The starting design is a nanobody set against a largely helical patch of a carboxymuconolactone decarboxylase family protein from Neobacillus.

Target: METRYERGLKLLAEVVGLPAHRTKAKLDSFAPEAGIFLAEYFGDFYSRPQLDLKTREMVTLTALAATGKLPQLKVHLQAALNTGCTAEEIKEIMMQLILYTGFPTALNALDTVHEFFNEKENE

Starting nanobody: EVQLVESGGGLVQPGGSLRLSCAASGVTLDFVIMGWFRQAPGKGREFVATHFRIGDDGRTNYADSVKGRFTISRDNAGNSVYLQMNSLRAEDTAVYYCLFYGVDLGDKPSLKEYWGQGTQVTVSS

Here is the predicted structure of the unmutated complex.
Amino acid sequence: METRYERGLKLLAEVVGLPAHRTKAKLDSFAPEAGIFLAEYFGDFYSRPQLDLKTREMVTLTALAATGKLPQLKVHLQAALNTGCTAEEIKEIMMQLILYTGFPTALNALDTVHEFFNEKENE
Amino acid sequence: EVQLVESGGGLVQPGGSLRLSCAASGVTLDFVIMGWFRQAPGKGREFVATHFRIGDDGRTNYADSVKGRFTISRDNAGNSVYLQMNSLRAEDTAVYYCLFYGVDLGDKPSLKEYWGQGTQVTVSS
């Protein structure tokens, strides 16, 4: 029987990919229970069938951008690409934030998106 | 312990072809990413190609410098990944490393990434 932890690890690997390994390894070394919660909670929500994985990442991008969690936003930009979002869709999400979060919040998100894509081109 | 063994490197003329293989041995793992990176002398390791699996779906990504010339594939059992390299150029000369990433479902489940030892590809006239 698959545990919540095993389900969470599988979804982190599939949805987030290699960046999940870096985040999890850091937590495991410093705050190991947080590492367990990360995997279990991620799996608890991302395994729910009511939204597909692409839609879930679009919601996640929106929430992280709106609350200013830019380091986590950058991690989830990769997850958005992995689940099938395009660069154009990602930019459109941040553009729509102008209406509901104001321009400075959306600009910070757009800057993070720009940095993410420049890093991919130069790596 | 899991070991990755690359094969298929060698010396080839410009315009030629090679097929790299990488096989995993050791334990049963659920690999999500299988891929290839390369390192030319005096340079850092650079991305070449990945096969990325979500559920039953697979996706491939390629570095711009190899698109249209290289093709990544994996076997149905998921233990091997291949890189078909066509229209090789001198710039493709490097040590090629395979990467396997996934979930180790052994006694203590964990995220794992494994790298091969590397196989030399030399393209010279």

Residues are numbered sequentially along each chain, not by an antibody scheme. The binder's CDR3 loop lies along the target from Tyr5 to Lys24, mostly through nonpolar and aromatic side chains. CDR1 and CDR2 gather around target Glu14, which forms a salt bridge with binder Arg53, and CDR2 also reaches target Asn82.

All structures and binding outcomes here are computer predictions, not measurements. Each trial mutates the best design so far, called the incumbent.

## Trial 1: F52L and S110L

Could F52L and S110L cost the binder some of its grip? Yes, the predicted grip loosens. In CDR2, Leu52 packs against target Asn82 as Phe52 did, while CDR3 position 110 only grazes target Leu9 either way. Binder Glu113 loses its hydrogen bond to target His21, though Leu111 gains a backbone one, and binder Asp64 nears the like-charged target Glu121. These shifts may explain the loss, but neither mutation can be singled out.

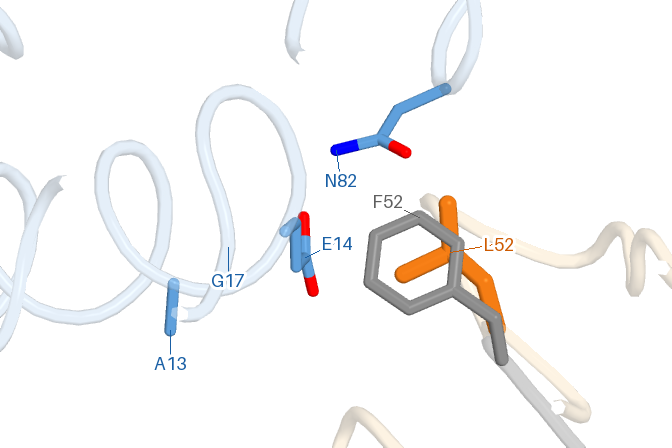
F52L near target Glu14 and Asn82, with the old side chain gray, the new one orange and target residues blue. Only one of the repeated predictions is pictured each time, with dashes for its possible hydrogen bonds; the description keeps to bonds found in a majority of the models.

## Trial 2: Y101D and S110D

Do Y101D and S110D compromise binding relative to the incumbent? Yes, predicted binding weakens, and no reliable pose emerges. CDR3's Tyr101 lies against target Ala13, Gly17, Leu18 and His21 and hydrogen-bonds to the Gly17 backbone. A short, charged aspartate probably cannot cover that surface, although the second aspartate, near target Leu9, may contribute.

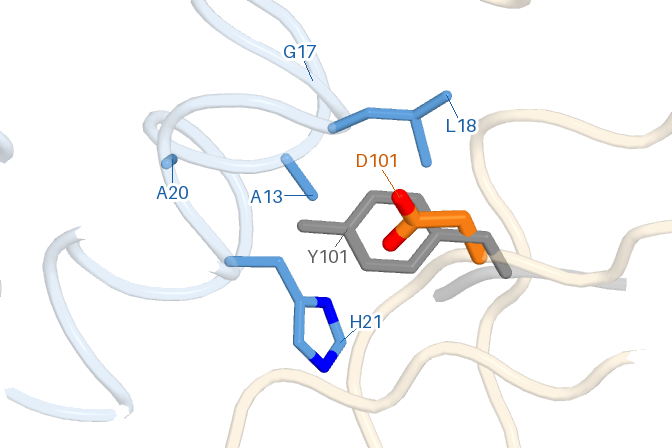
Y101D beside target Ala13, Gly17, Leu18 and His21.

## Trial 3: V32A

Up, down or flat: where does V32A take predicted binding? Sharply down, with no dependable pose. CDR1's Val32 packs against target Ala13 and Glu14. Alanine removes just two methyl groups, which suggests that this small contact, or the loop shape it supports, needs valine's bulk.

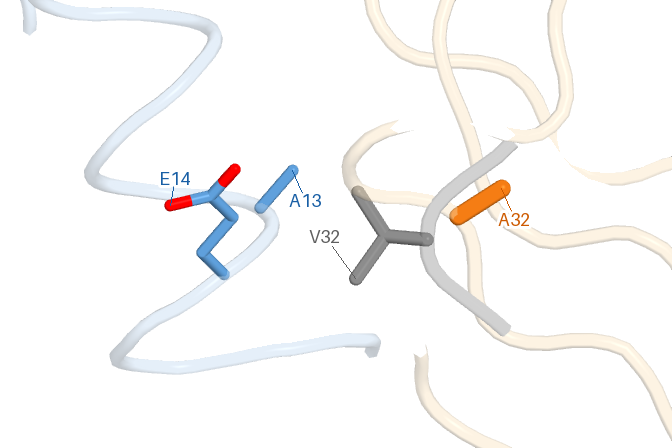
V32A overlaid on the earlier pose, with target Ala13 and Glu14.

## Trial 4: L105E and L111I

Could L105E with L111I loosen the binder's hold? Yes, the modelled hold loosens greatly, leaving the pose uncertain. In CDR3, Leu105 rests on target Glu6 and Lys10, and Leu111 sits among target Leu9, Ala20, His21 and Lys24. Glutamate might pair with Lys10 but could repel Glu6, while isoleucine branches closer to the backbone and may fit differently. Either could be responsible.

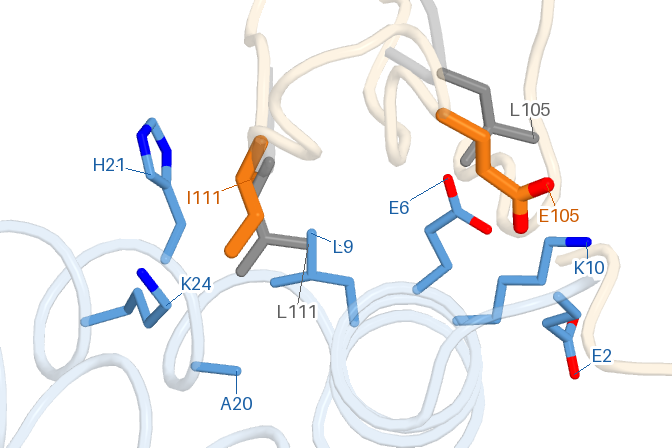
L105E and L111I overlaid on the earlier pose, with target Glu6, Leu9, Lys10 and His21.

## Trial 5: R59L

Does R59L set binding back? Yes, the predicted setback is large, and the binder has no clear placement. CDR2's Arg59 hydrogen-bonds to the backbone of target Asn82. Leucine's side chain cannot donate that bond, so a polar anchor is probably lost.

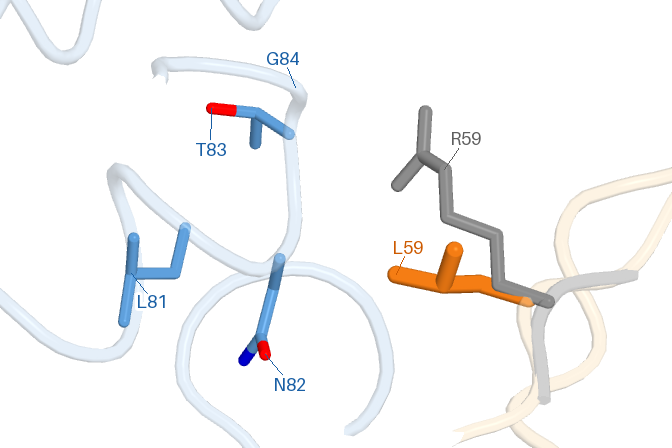
R59L overlaid on the earlier pose, near target Asn82 and Thr83.

## Trial 6: V32A and F52K

Does predicted binding go up, go down or stay flat with V32A and F52K? Far down, without a trustworthy pose. The mutations alter the residue touching target Ala13 and Glu14 and put a charge where a ring met target Asn82. Since V32A alone causes a large drop, this says little about lysine.

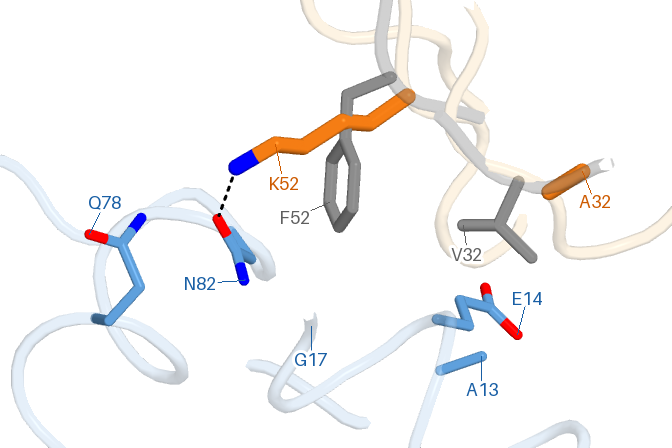
V32A and F52K with target Ala13, Glu14 and Asn82.

## Trial 7: L111K

Could L111K cost the binder some grip? Yes, the predicted grip is much weaker, and the pose is unresolved. Lysine brings a positive charge into leucine's seat beside target Leu9 and Ala20, close to target Lys24. Burying that charge, and repulsion from Lys24, are both plausible costs.

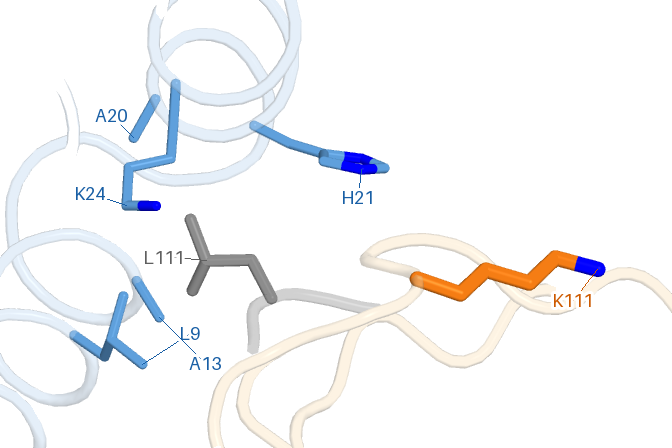
L111K overlaid on the earlier pose, among target Leu9, Ala20, His21 and Lys24.

## Trial 8: L99Y and V103R

Do L99Y and V103R compromise binding? Yes, severely in the prediction, which yields no reliable pose. In CDR3, Leu99 only brushes target Leu18, while Val103 packs against target Leu9 and Lys10. Arginine may be too long and too positive beside Lys10, but the bulkier Tyr99 could also disturb the loop.

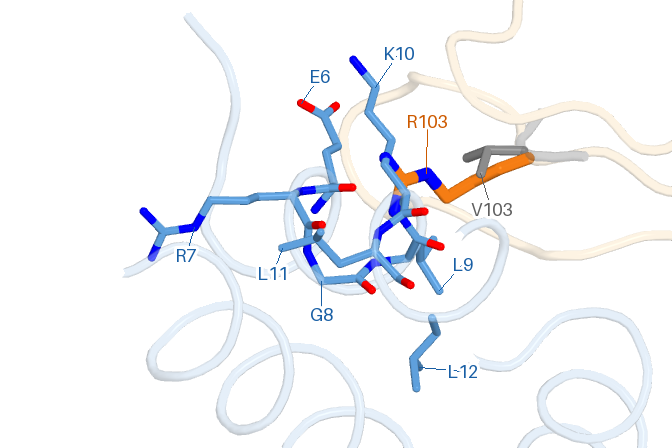
V103R overlaid on the earlier pose, near target Leu9 and Lys10.

## Trial 9: R59Y

Up, down or flat: how does R59Y affect predicted binding? Down, though less steeply than with leucine, and again the pose is uncertain. Tyrosine can donate a hydrogen bond, but its rigid ring may not reach the backbone of target Asn82 as flexible arginine does.

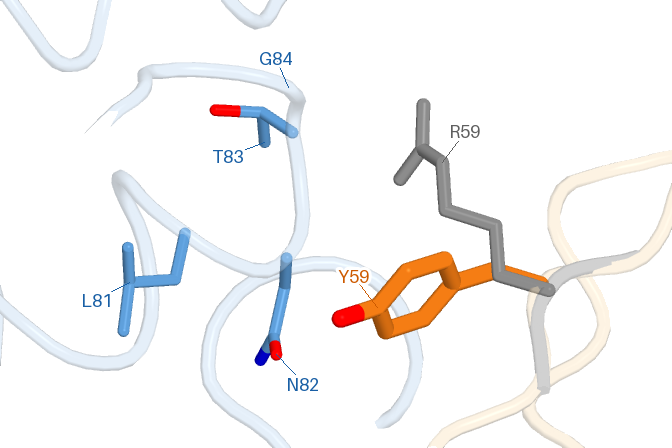
R59Y overlaid on the earlier pose, near target Asn82 and Thr83.

## Trial 10: Y101K and E113D

Could Y101K with E113D weaken the binder's hold? Yes, the computed hold falls off sharply, with no dependable placement. Binder Tyr101 and Glu113 both lie against target Leu18 and His21, and Glu113 hydrogen-bonds to His21. Lysine lacks the flat ring and aspartate has a shorter reach, so either may undermine this shared patch.

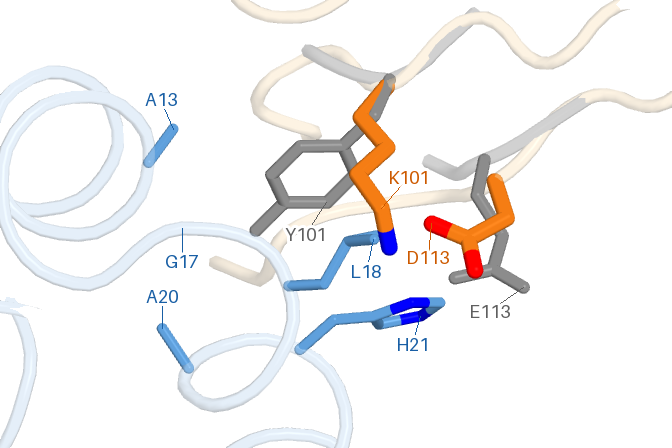
Y101K and E113D overlaid on the earlier pose, with target Gly17, Leu18 and His21.

## Trial 11: Y101M and V103W

Do Y101M and V103W leave binding worse than the incumbent's? Yes, predicted binding is far worse, and no convincing pose appears. Methionine lacks the ring and hydroxyl that tyrosine offers near target Gly17, and tryptophan may crowd target Leu9 and Lys10. Their effects cannot be separated, but hydrophobic character alone seems insufficient.

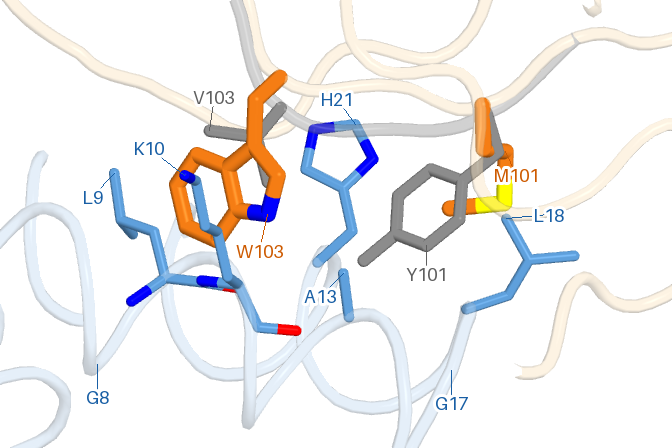
Y101M and V103W overlaid on the earlier pose, with target Leu9, Lys10, Gly17 and His21.

## Trial 12: G55M and L111F

Is predicted binding up, down or flat with G55M and L111F? Steeply down, with the pose in doubt. CDR2's Gly55 skims target Glu14, and methionine there could crowd the contact or restrict the loop. Phenylalanine may be too broad for Leu111's seat between target Leu9 and His21. Neither is tested alone, and the starting design remains the incumbent.

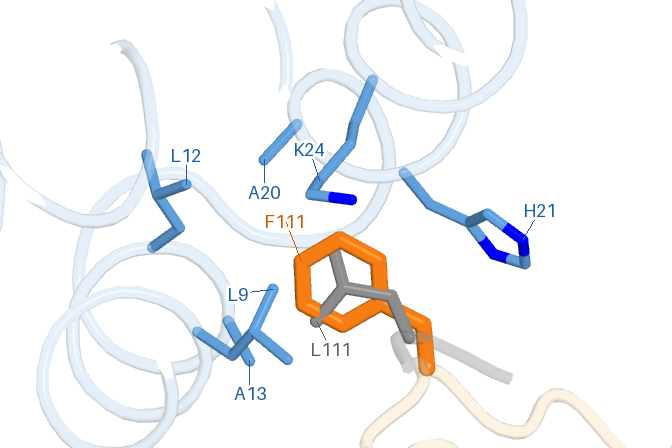
L111F among target Leu9, Ala20, His21 and Lys24.

## Trial 13: G58E and K108Y

Could G58E and K108Y cost the binder some grip? No, the predicted grip tightens. Neither position 58 in CDR2 nor 108 in CDR3 holds a steady target contact, before or after. Elsewhere, the binder's framework Phe47 gains a backbone-to-backbone hydrogen bond with target Glu123, and binder Leu99 now packs against target Leu18. The effect may be indirect, through loop shape or charge, and cannot be assigned to one mutation. Both carry forward in the new incumbent.

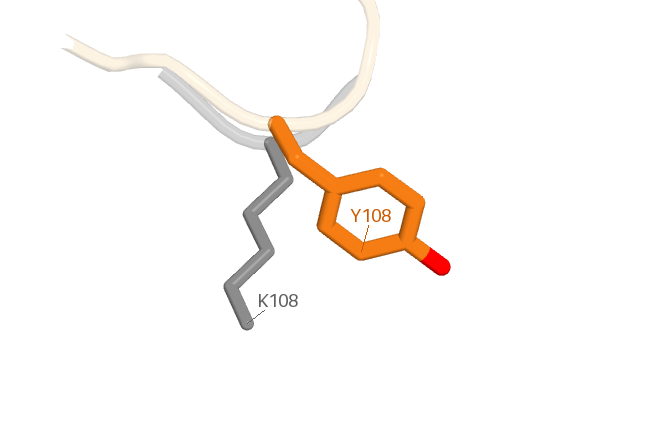
K108Y, with no target residue near enough to be drawn.

## Trial 14: I33Y and F52W

Do I33Y and F52W compromise binding relative to this incumbent? Yes, predicted binding declines. CDR1's Ile33 grazes target Gly17, whereas Tyr33 grazes Leu18, and Trp52 keeps phenylalanine's contact with target Asn82. The added bulk brings no clear new packing, but the contacts do not explain the decline. Neither mutation is kept.

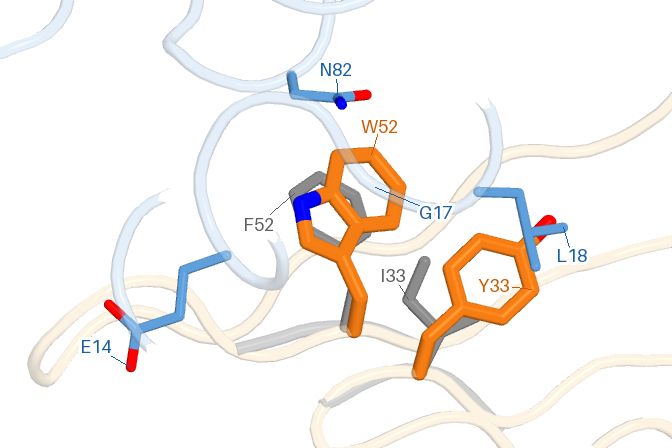
I33Y and F52W with target Gly17, Leu18 and Asn82.

## Trial 15: F52T

Up, down or flat: what does F52T do to predicted binding? Up. Threonine gives up the packing against target Asn82 and makes no steady target contact. Binder Ile54 also loses its contact with target Leu53, but binder Glu113 gains a salt bridge with target Arg22. A small side chain may let the binder settle differently. That would fit the losses with the larger leucine, lysine and tryptophan, although each came with another mutation. F52T is kept.

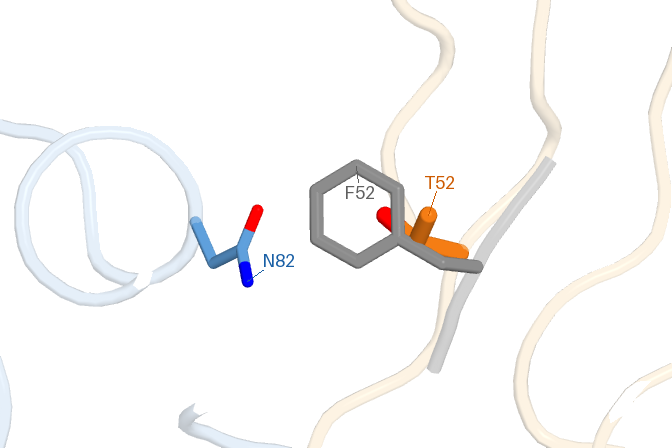
F52T beside target Asn82.

## What this target wants

The best design combines F52T, G58E and K108Y. It is predicted to bind far better than the start, with moderate confidence in the modelled interface.

Final nanobody: EVQLVESGGGLVQPGGSLRLSCAASGVTLDFVIMGWFRQAPGKGREFVATHTRIGDDERTNYADSVKGRFTISRDNAGNSVYLQMNSLRAEDTAVYYCLFYGVDLGDYPSLKEYWGQGTQVTVSS

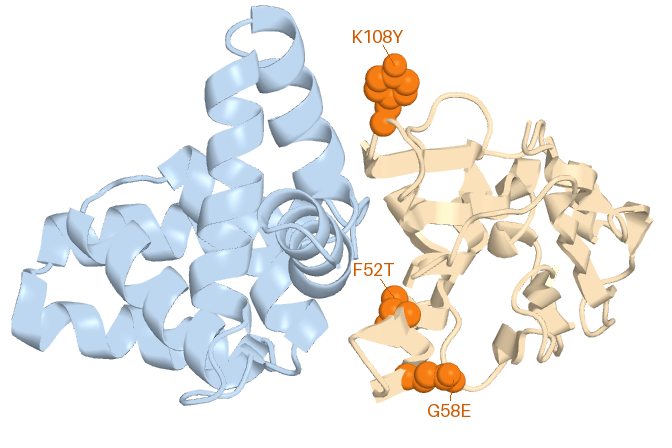
The whole final complex, with the target pale blue, the binder pale orange and side chains that differ from the start as orange spheres.

The predictions favor keeping the CDR3 surface intact. Binder Tyr101 supplies a ring across target Ala13, Gly17, Leu18 and His21, along with a hydrogen bond. Binder Val103, Leu105, Pro109 and Leu111 provide modestly sized nonpolar side chains along target Tyr5, Glu6 and Leu9, with Leu111 extending to His21 and Lys24. Binder Glu113 provides a long acidic side chain for target His21 and Arg22.

Outside CDR3, they favor valine at binder position 32 against target Ala13 and Glu14, and arginine at 59, which ends up hydrogen-bonding to the backbone of target Asn82 and Thr83. Binder Ile54 and Gly55 meet target Glu14 through packing and a backbone hydrogen bond, respectively. Position 52 does best with a small threonine, and the Glu58 and Tyr108 pair helps without steady contact.

The clearest things to avoid are shrinking Val32, replacing Arg59 and putting a positive charge at 111. Paired mutations also caution against charge or extra bulk along the CDR3 contact surface. Here, predicted binding improves when the established anchors stay and the residues around them change.